# Designing a minibinder against Spx

The binder covers a mostly helical surface on the regulatory protein Spx from Lactococcus, where hydrophobic side chains lie beside serines, threonines and an acidic loop. It meets this surface with its strands, nearby loops and third helix.

Target sequence: MIKLYTAAANSSSQKVRKWLMDHHLEFQEINLTKDTLTKEEVLAIFSLTEEGSDDIITRRGKAIQNLKEDFYSLTIQELIQAIVDNPLLLRQPLIIDSSHLQVGYHEEDIRKFLPREVRKVMIEDFAKKRKF

Starting binder: SLLDRGYTIKEIYKMKNGRAIIQLKPEKEWALLEKEEADKLIKAREEGREREVYKLVEKIILTPEEVLKLLEEDQ

Predicted structure:
Amino acid sequence: MIKLYTAAANSSSQKVRKWLMDHHLEFQEINLTKDTLTKEEVLAIFSLTEEGSDDIITRRGKAIQNLKEDFYSLTIQELIQAIVDNPLLLRQPLIIDSSHLQVGYHEEDIRKFLPREVRKVMIEDFAKKRKF
Amino acid sequence: SLLDRGYTIKEIYKMKNGRAIIQLKPEKEWALLEKEEADKLIKAREEGREREVYKLVEKIILTPEEVLKLLEEDQ
């Protein structure tokens, strides 16, 4: 199950949502302004990052401004709790499945969320059309 | 060492009791450092000697579930 975390309507969030719908991918949308996150969910997100918390923590907005001087002094428990208390600390749109994480819309990278069989078929069809 | 087993460090997180938890590559794996090792790793990283610390960390590889339980106990 793909999870899509969004907050404000913006072009990147709209592009991700459209892409998922155009490819008929089932996803659950989570609104960071009103939905609650669990500590388990936050830790699972951390586990999927490529380079750690900096991948997913926003650099802008009121949420991070309130924590800016204290951010690098936080324990992991404090950081997880801060995100649970204010999910807007997360960058958005955030796209997650069991094995992948992506921040923002990236036309080529988002293809990693396609089922393996679909990706294989698309490559084969493209190769067949190039008969020259 | 962790390097000999193919692991590298993504990020080091402080815990309330002075221990540290380390996020590893490959994905979804973590390690626990006791206080002495945590202090040495943090100091070495501040001084740009992160590779020396990999020799000190031969320890417990944890799943995300085990990490969560550990953090709950560290309250």

All structures and outcomes here are computed, and none comes from an assay. Each variant changes the current lead, initially the starting binder, and is compared with it. Residues belong to the binder unless identified as the target's.

## The second strand and third helix

Does Gln23Ala/Lys28Gly weaken or strengthen the predicted grip?

Result: Neither, so the lead stays. Gln23's hydrogen bonds to target Phe46 and Thr49 disappear, as do Lys28's to target Ser47 and Ser98. Lys10 gains a hydrogen bond to the target's Ser47 backbone, which may help compensate.

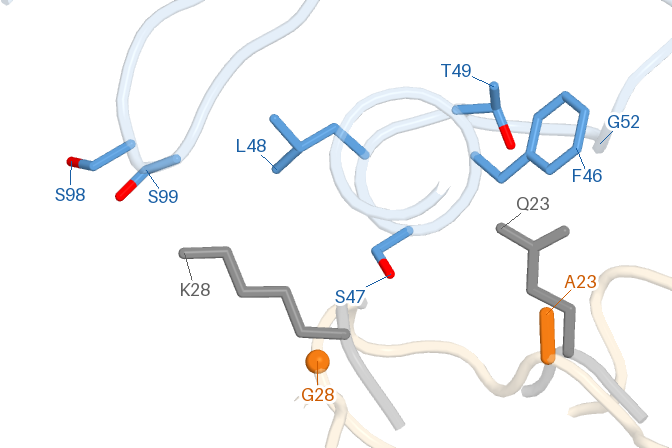
Gln23Ala/Lys28Gly near target Phe46, Ser47, Thr49 and Ser98, with old side chains gray, new ones orange and target residues blue. Only one of the repeated predictions is pictured each time, with dashes for its possible hydrogen bonds; the description keeps to bonds found in a majority of the models.

Is the Glu72Asp version predicted to bind better than the current lead?

Result: No, they are on par, and the lead stays. Neither acid at this third-helix position makes steady contact with the target.

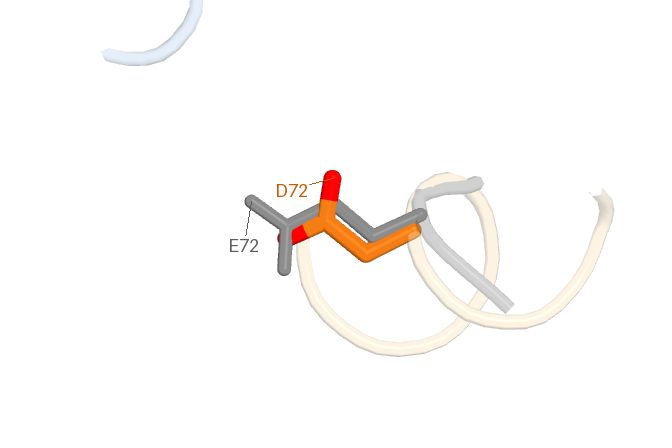
Glu72Asp, with no target residue close enough to draw.

Is the modelled effect of Leu68Arg/Gln75Lys on affinity enhancing, neutral or detrimental?

Result: Detrimental. Leu68 rests against target Lys39 and Glu40, whereas arginine lies against target Glu40 and Leu43 and forms a salt bridge with Glu40. The terminal residue loses its faint contacts. An exposed salt bridge may not repay the loss of leucine, though either change could be responsible.

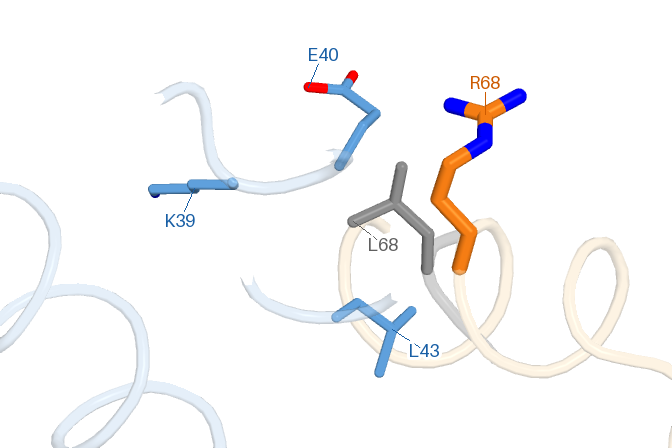
Leu68Arg beside target Lys39, Glu40 and Leu43.

Suppose Ile21Val/Gln23Phe were present. Would predicted binding be poorer?

Result: Yes. Valine keeps isoleucine's contact with target Ile76, while phenylalanine trades glutamine's hydrogen bonds for packing against target Ser47, Thr49 and Gly52. Since the Ala23 variant lost those bonds harmlessly, a bulky ring in polar surroundings or the smaller valine is a likelier cause.

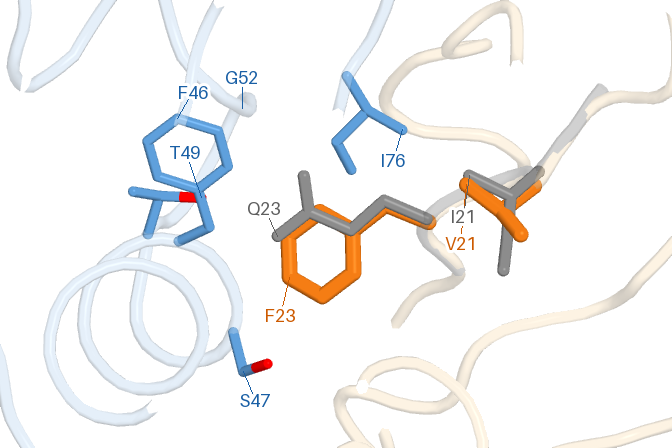
Ile21Val/Gln23Phe with target Phe46, Ser47, Thr49, Gly52 and Ile76.

## The first strand and its partners

Would Glu11Ser/Tyr13Leu/Lys25Glu tighten or loosen the modelled hold on Spx?

Result: It loosens it greatly, leaving no reliable binding pose. In the lead, Glu11 hydrogen-bonds to target Ser53, Tyr13 lies against target Phe46 and Ile76, and Lys25 pairs with target Glu51. Losing the ring and placing an acid beside an acidic loop are both plausible costs.

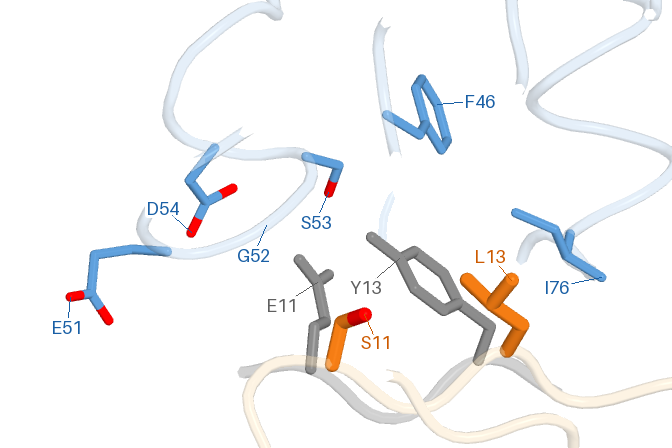
Glu11Ser/Tyr13Leu laid onto the earlier design's pose, near target Phe46, Ser53 and Ile76.

Should we expect Lys14Glu/Leu71Ile to outperform the current lead?

Result: No, it is predicted to bind less well. Residue 14 keeps its backbone hydrogen bond with target Ile76. Leu71 touches target Ile76 and Gln77, but isoleucine, which branches nearer the backbone, reaches only Ile76. That loss or the charge reversal at 14 may account for the drop.

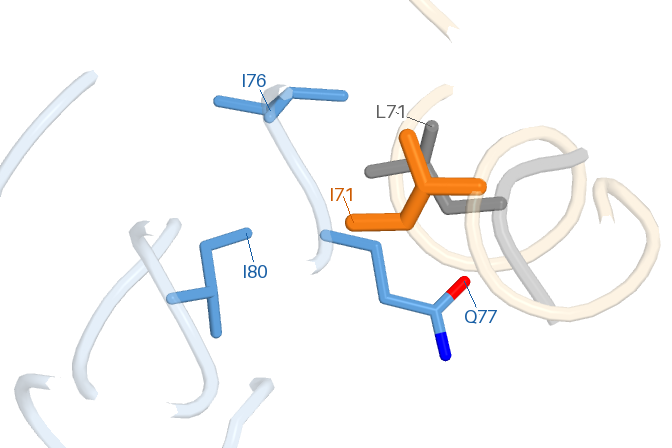
Leu71Ile beside target Ile76, Gln77 and Ile80.

How would you classify Glu11Arg/Pro64Glu for predicted affinity?

Result: Enhancing, and this becomes the current lead. Arg11 retains a hydrogen bond to target Ser53 and adds a salt bridge with target Asp54, suiting this acidic region. In the third helix, Pro64 only grazes the target, whereas Glu64 settles against target Leu43 and Ala44 and hydrogen-bonds to the Ala44 backbone. Either change could contribute.

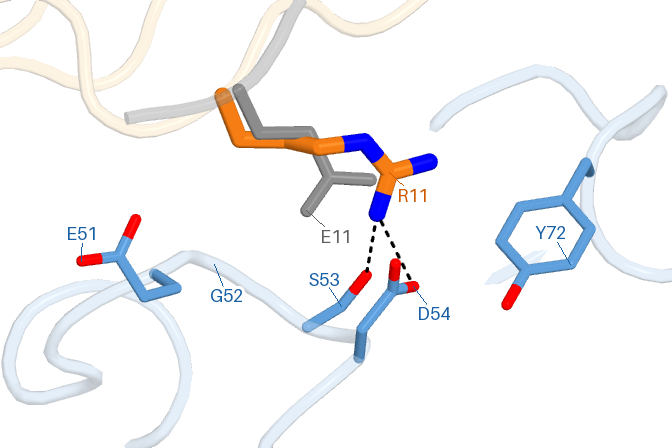
Glu11Arg near target Glu51, Ser53 and Asp54.

With Arg11Glu/Gln23Arg/Lys28Arg in place, would modelled binding suffer?

Result: Yes, severely, and no dependable pose emerges. Restoring Glu11 removes the positive partner of target Asp54, while the arginines replace residues that hydrogen-bond to target Phe46, Thr49 and Ser98. The starting binder docks with Glu11, so that reversal seems an incomplete explanation.

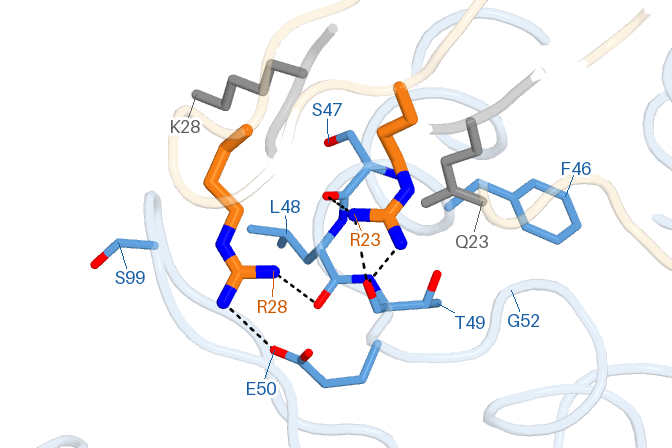
Gln23Arg/Lys28Arg near target Phe46, Ser47, Leu48 and Thr49.

Does Lys14Ile/Asp39Glu/Glu72Asp weaken or strengthen the computed grip?

Result: It strengthens it, and all three changes carry forward. Residue 14 keeps its backbone bond to target Ile76, and residues 39 and 72 still lack steady contacts. Lys16 gains a backbone hydrogen bond to target Gln77, Glu64 switches its bond from target Ala44 to Ser47, and Trp30 loses contact with target Ile76. Isoleucine's preference for strands may steady this edge, but its contribution is not isolated.

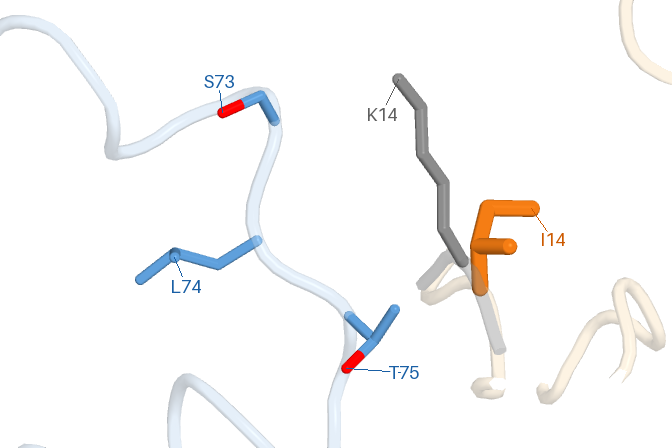
Lys14Ile beside target Ser73, Leu74 and Thr75.

Is the Lys10Gly/Met15Leu version a better binder in the predictions?

Result: No, a much poorer one. Glycine gives up Lys10's contacts with target Thr49, Glu50 and Glu51, while residue 15 only brushes the target in either form. Ile21, Gln23 and Lys25 gain contacts, but Lys16 loses its bond to target Gln77, and Trp30 loses its hold on target Phe46 and its bond to Ser47. The binder appears to sit differently.

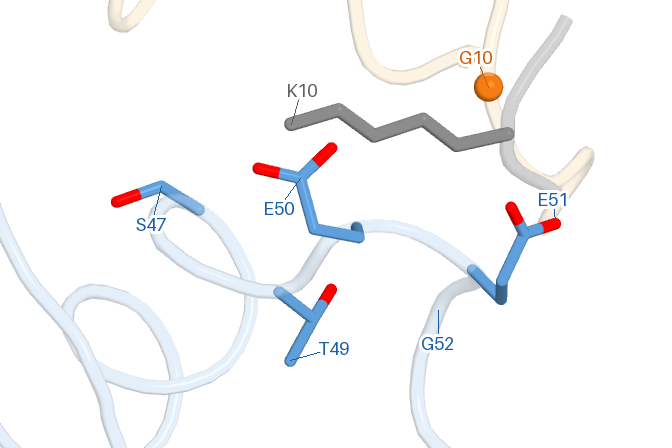
Lys10Gly near target Thr49, Glu50 and Glu51.

## Around target Ser47 and the acidic loop

Is Glu64Pro enhancing, neutral or detrimental to predicted affinity?

Result: Detrimental. Glutamate lies against target Leu43 and Ala44 and hydrogen-bonds to target Ser47, whereas proline makes only glancing contact. This lone reversal shows that Glu64 contributes in the current lead, probably through its reach and polar tip.

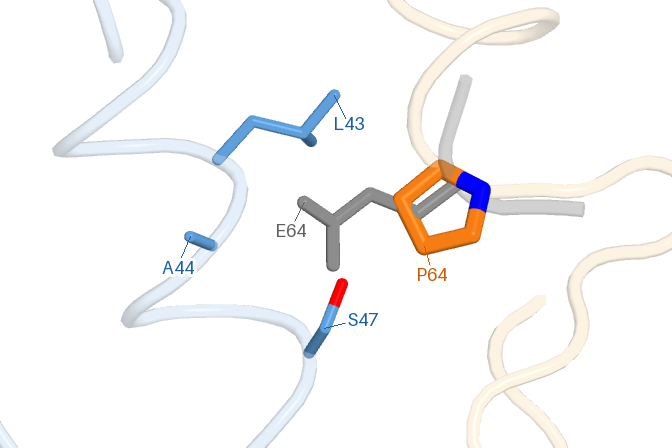
Glu64Pro beside target Leu43, Ala44 and Ser47.

Suppose Lys28Arg were introduced alone. Would expected binding decline?

Result: No, it is about as good as before, and the lead stays. Both long, basic residues in this loop lie against target Leu48 and hydrogen-bond to the target's Ser98 backbone.

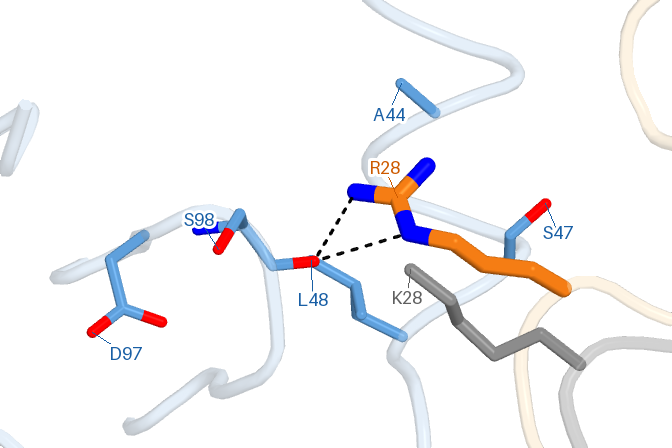
Lys28Arg near target Leu48 and Ser98.

Would Ile14Leu/Glu64Tyr/Val67Phe firm up or weaken the predicted interface?

Result: It weakens it sharply, with no trustworthy pose. Glu64 and Val67 both sit against target Leu43, so two aromatic rings may crowd the helix away. Leucine could also disturb the strand's backbone bond to target Ile76.

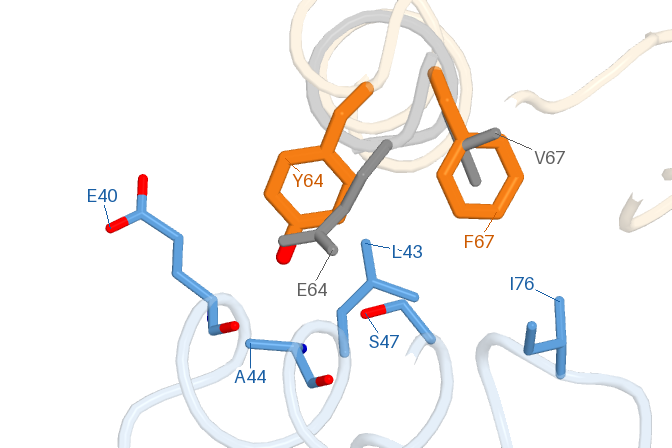
Glu64Tyr/Val67Phe near target Leu43, Ala44 and Ser47.

Is Lys10Phe/Leu71Gln/Asp74Thr expected to bind better than the current lead?

Result: No, far worse, and its placement is uncertain. Phenylalanine replaces a lysine beside the target's acidic loop, polar glutamine replaces the leucine against target Ile76, and threonine replaces the aspartate bonded to target Gln77. Their separate costs cannot be told apart.

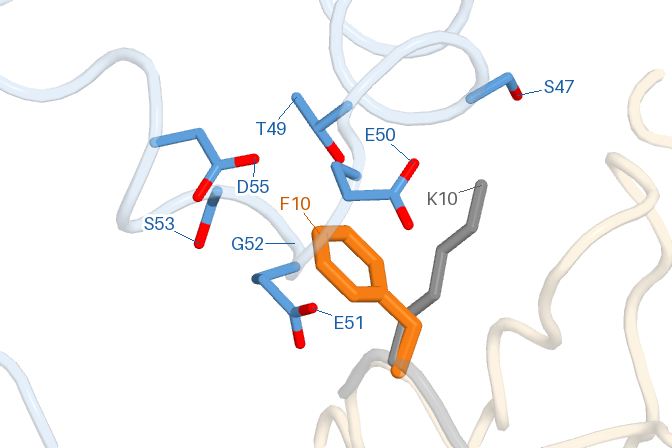
Lys10Phe laid onto the earlier design's pose, near target Thr49, Glu50 and Glu51.

How would you class the computed effect of Lys10Gly alone on affinity?

Result: Enhancing, and this becomes the current lead. Residue 10 loses its contacts and Glu64 leaves target Leu43, but Ile21 meets target Ile76, while Gln23 and Lys25 gain hydrogen bonds to the backbones of target Ser47 and Glu50. Removing lysine may let the second strand settle closer. The Lys16 and Trp30 contacts survive, so the earlier drop points to Met15Leu, at least alongside Gly10, although residue 15's own contacts do not explain why.

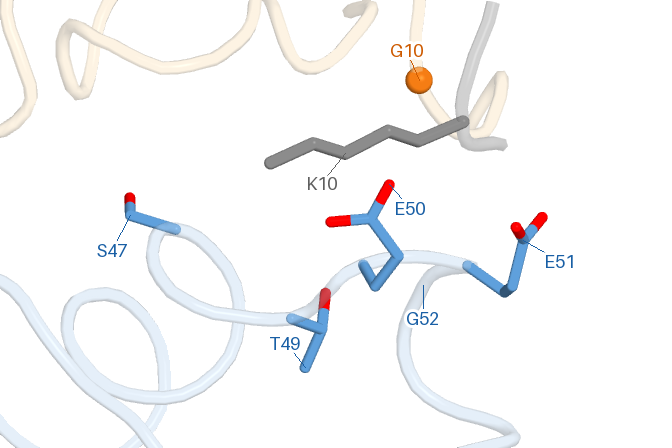
Lys10Gly near target Ser47, Thr49, Glu50 and Glu51.

If the binder carried Ile14Leu/Lys28Tyr/Glu64Phe, would predicted binding be poorer?

Result: Yes, much poorer, with no convincing pose. Rings replace flexible side chains that hydrogen-bond to target Ser98 and Ser47, and may fit badly there. Both variants with an aromatic residue 64 also carry Leu14, so the blame remains unresolved.

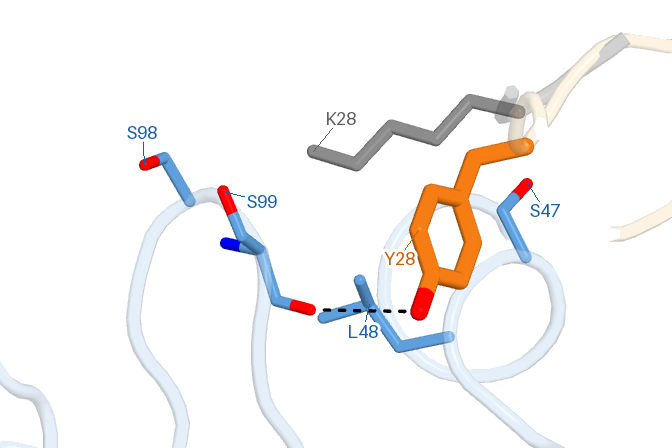
Lys28Tyr near target Ser47, Leu48 and Ser98.

Does Gln23Arg/Lys28Arg/Glu58Lys loosen or tighten the modelled grip?

Result: It is essentially unchanged, so the lead stays. Arg23 keeps glutamine's backbone partners, target Ser47 and Thr49, but misses target Phe46, and Ile21 loses contact with target Ile76. Arg28 reproduces lysine's contacts, and residue 58, in the second helix, still has no steady ones.

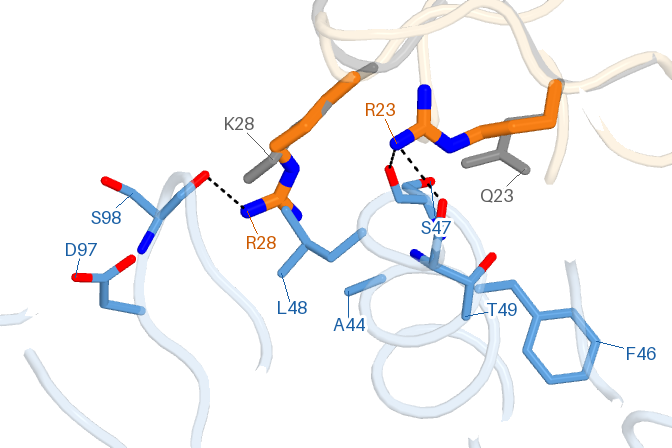
Gln23Arg/Lys28Arg near target Phe46, Ser47, Thr49 and Ser98.

Is Gln23Arg by itself predicted to make a better binder?

Result: No, a poorer one. Glutamine hydrogen-bonds to the backbones of target Phe46, Ser47 and Thr49, while arginine keeps only Ser47. Lys28 also loses contact with that serine, although Glu64 regains target Leu43. The preceding variant's other changes apparently offset arginine's cost.

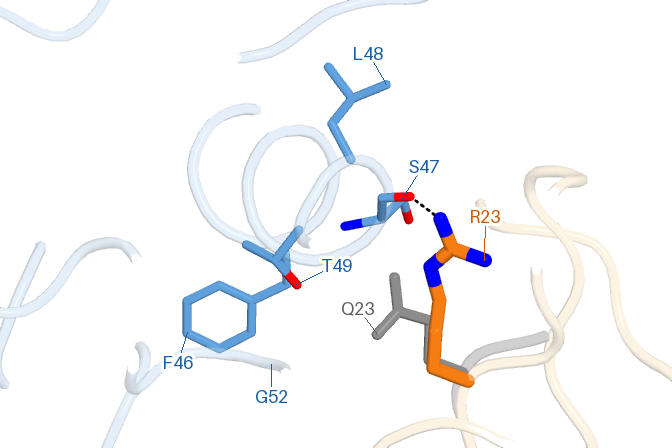
Gln23Arg beside target Phe46, Ser47 and Thr49.

## The whole interface

The best design carries Lys10Gly/Glu11Arg/Lys14Ile/Asp39Glu/Pro64Glu/Glu72Asp. It is predicted to bind far better than the starting binder, with a confidently modelled interface.

Final sequence: SLLDRGYTIGRIYIMKNGRAIIQLKPEKEWALLEKEEAEKLIKAREEGREREVYKLVEKIILTEEEVLKLLDEDQ

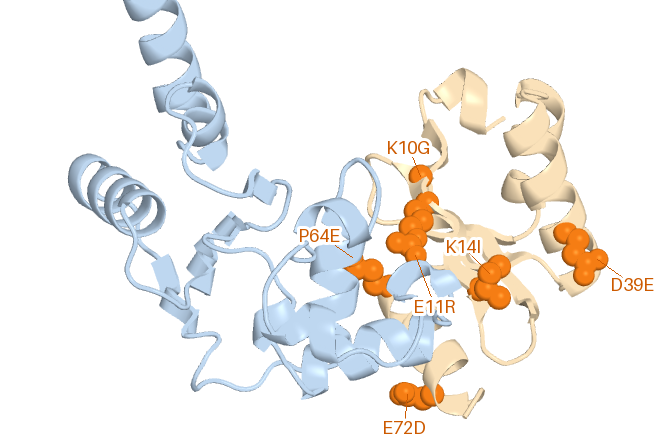
The final complex, with the target pale blue, the binder pale orange and side chains that differ from the start as orange spheres.

The predictions favor hydrophobic cover for target Leu43, Phe46 and Ile76, supplied by aromatic Tyr13 and Trp30 and aliphatic Ile21, Val67, Leu68 and Leu71. Several of these are never changed alone, so their support comes mainly from the modelled structure. Alongside them, the backbones of Ile14 and Lys16 bond to target Ile76 and Gln77.

The polar rim appears to want well-placed hydrogen bonds: Gln23 to the target backbone, Glu64 to target Ser47 and Asp74 to target Gln77. Basic Arg11 and Lys25 suit the target's acidic stretch, and lysine or arginine serves at 28. At position 10, glycine is preferred to lysine despite making no steady contact.

The predictions discourage proline at 64, arginine alone at 23, and leucine at 15 alongside Gly10. More tentatively, because these changes come only in combinations, they argue against new aromatic rings at 10, 23, 28, 64 or 67, leucine at 14, and polar replacements for Leu68 or Leu71.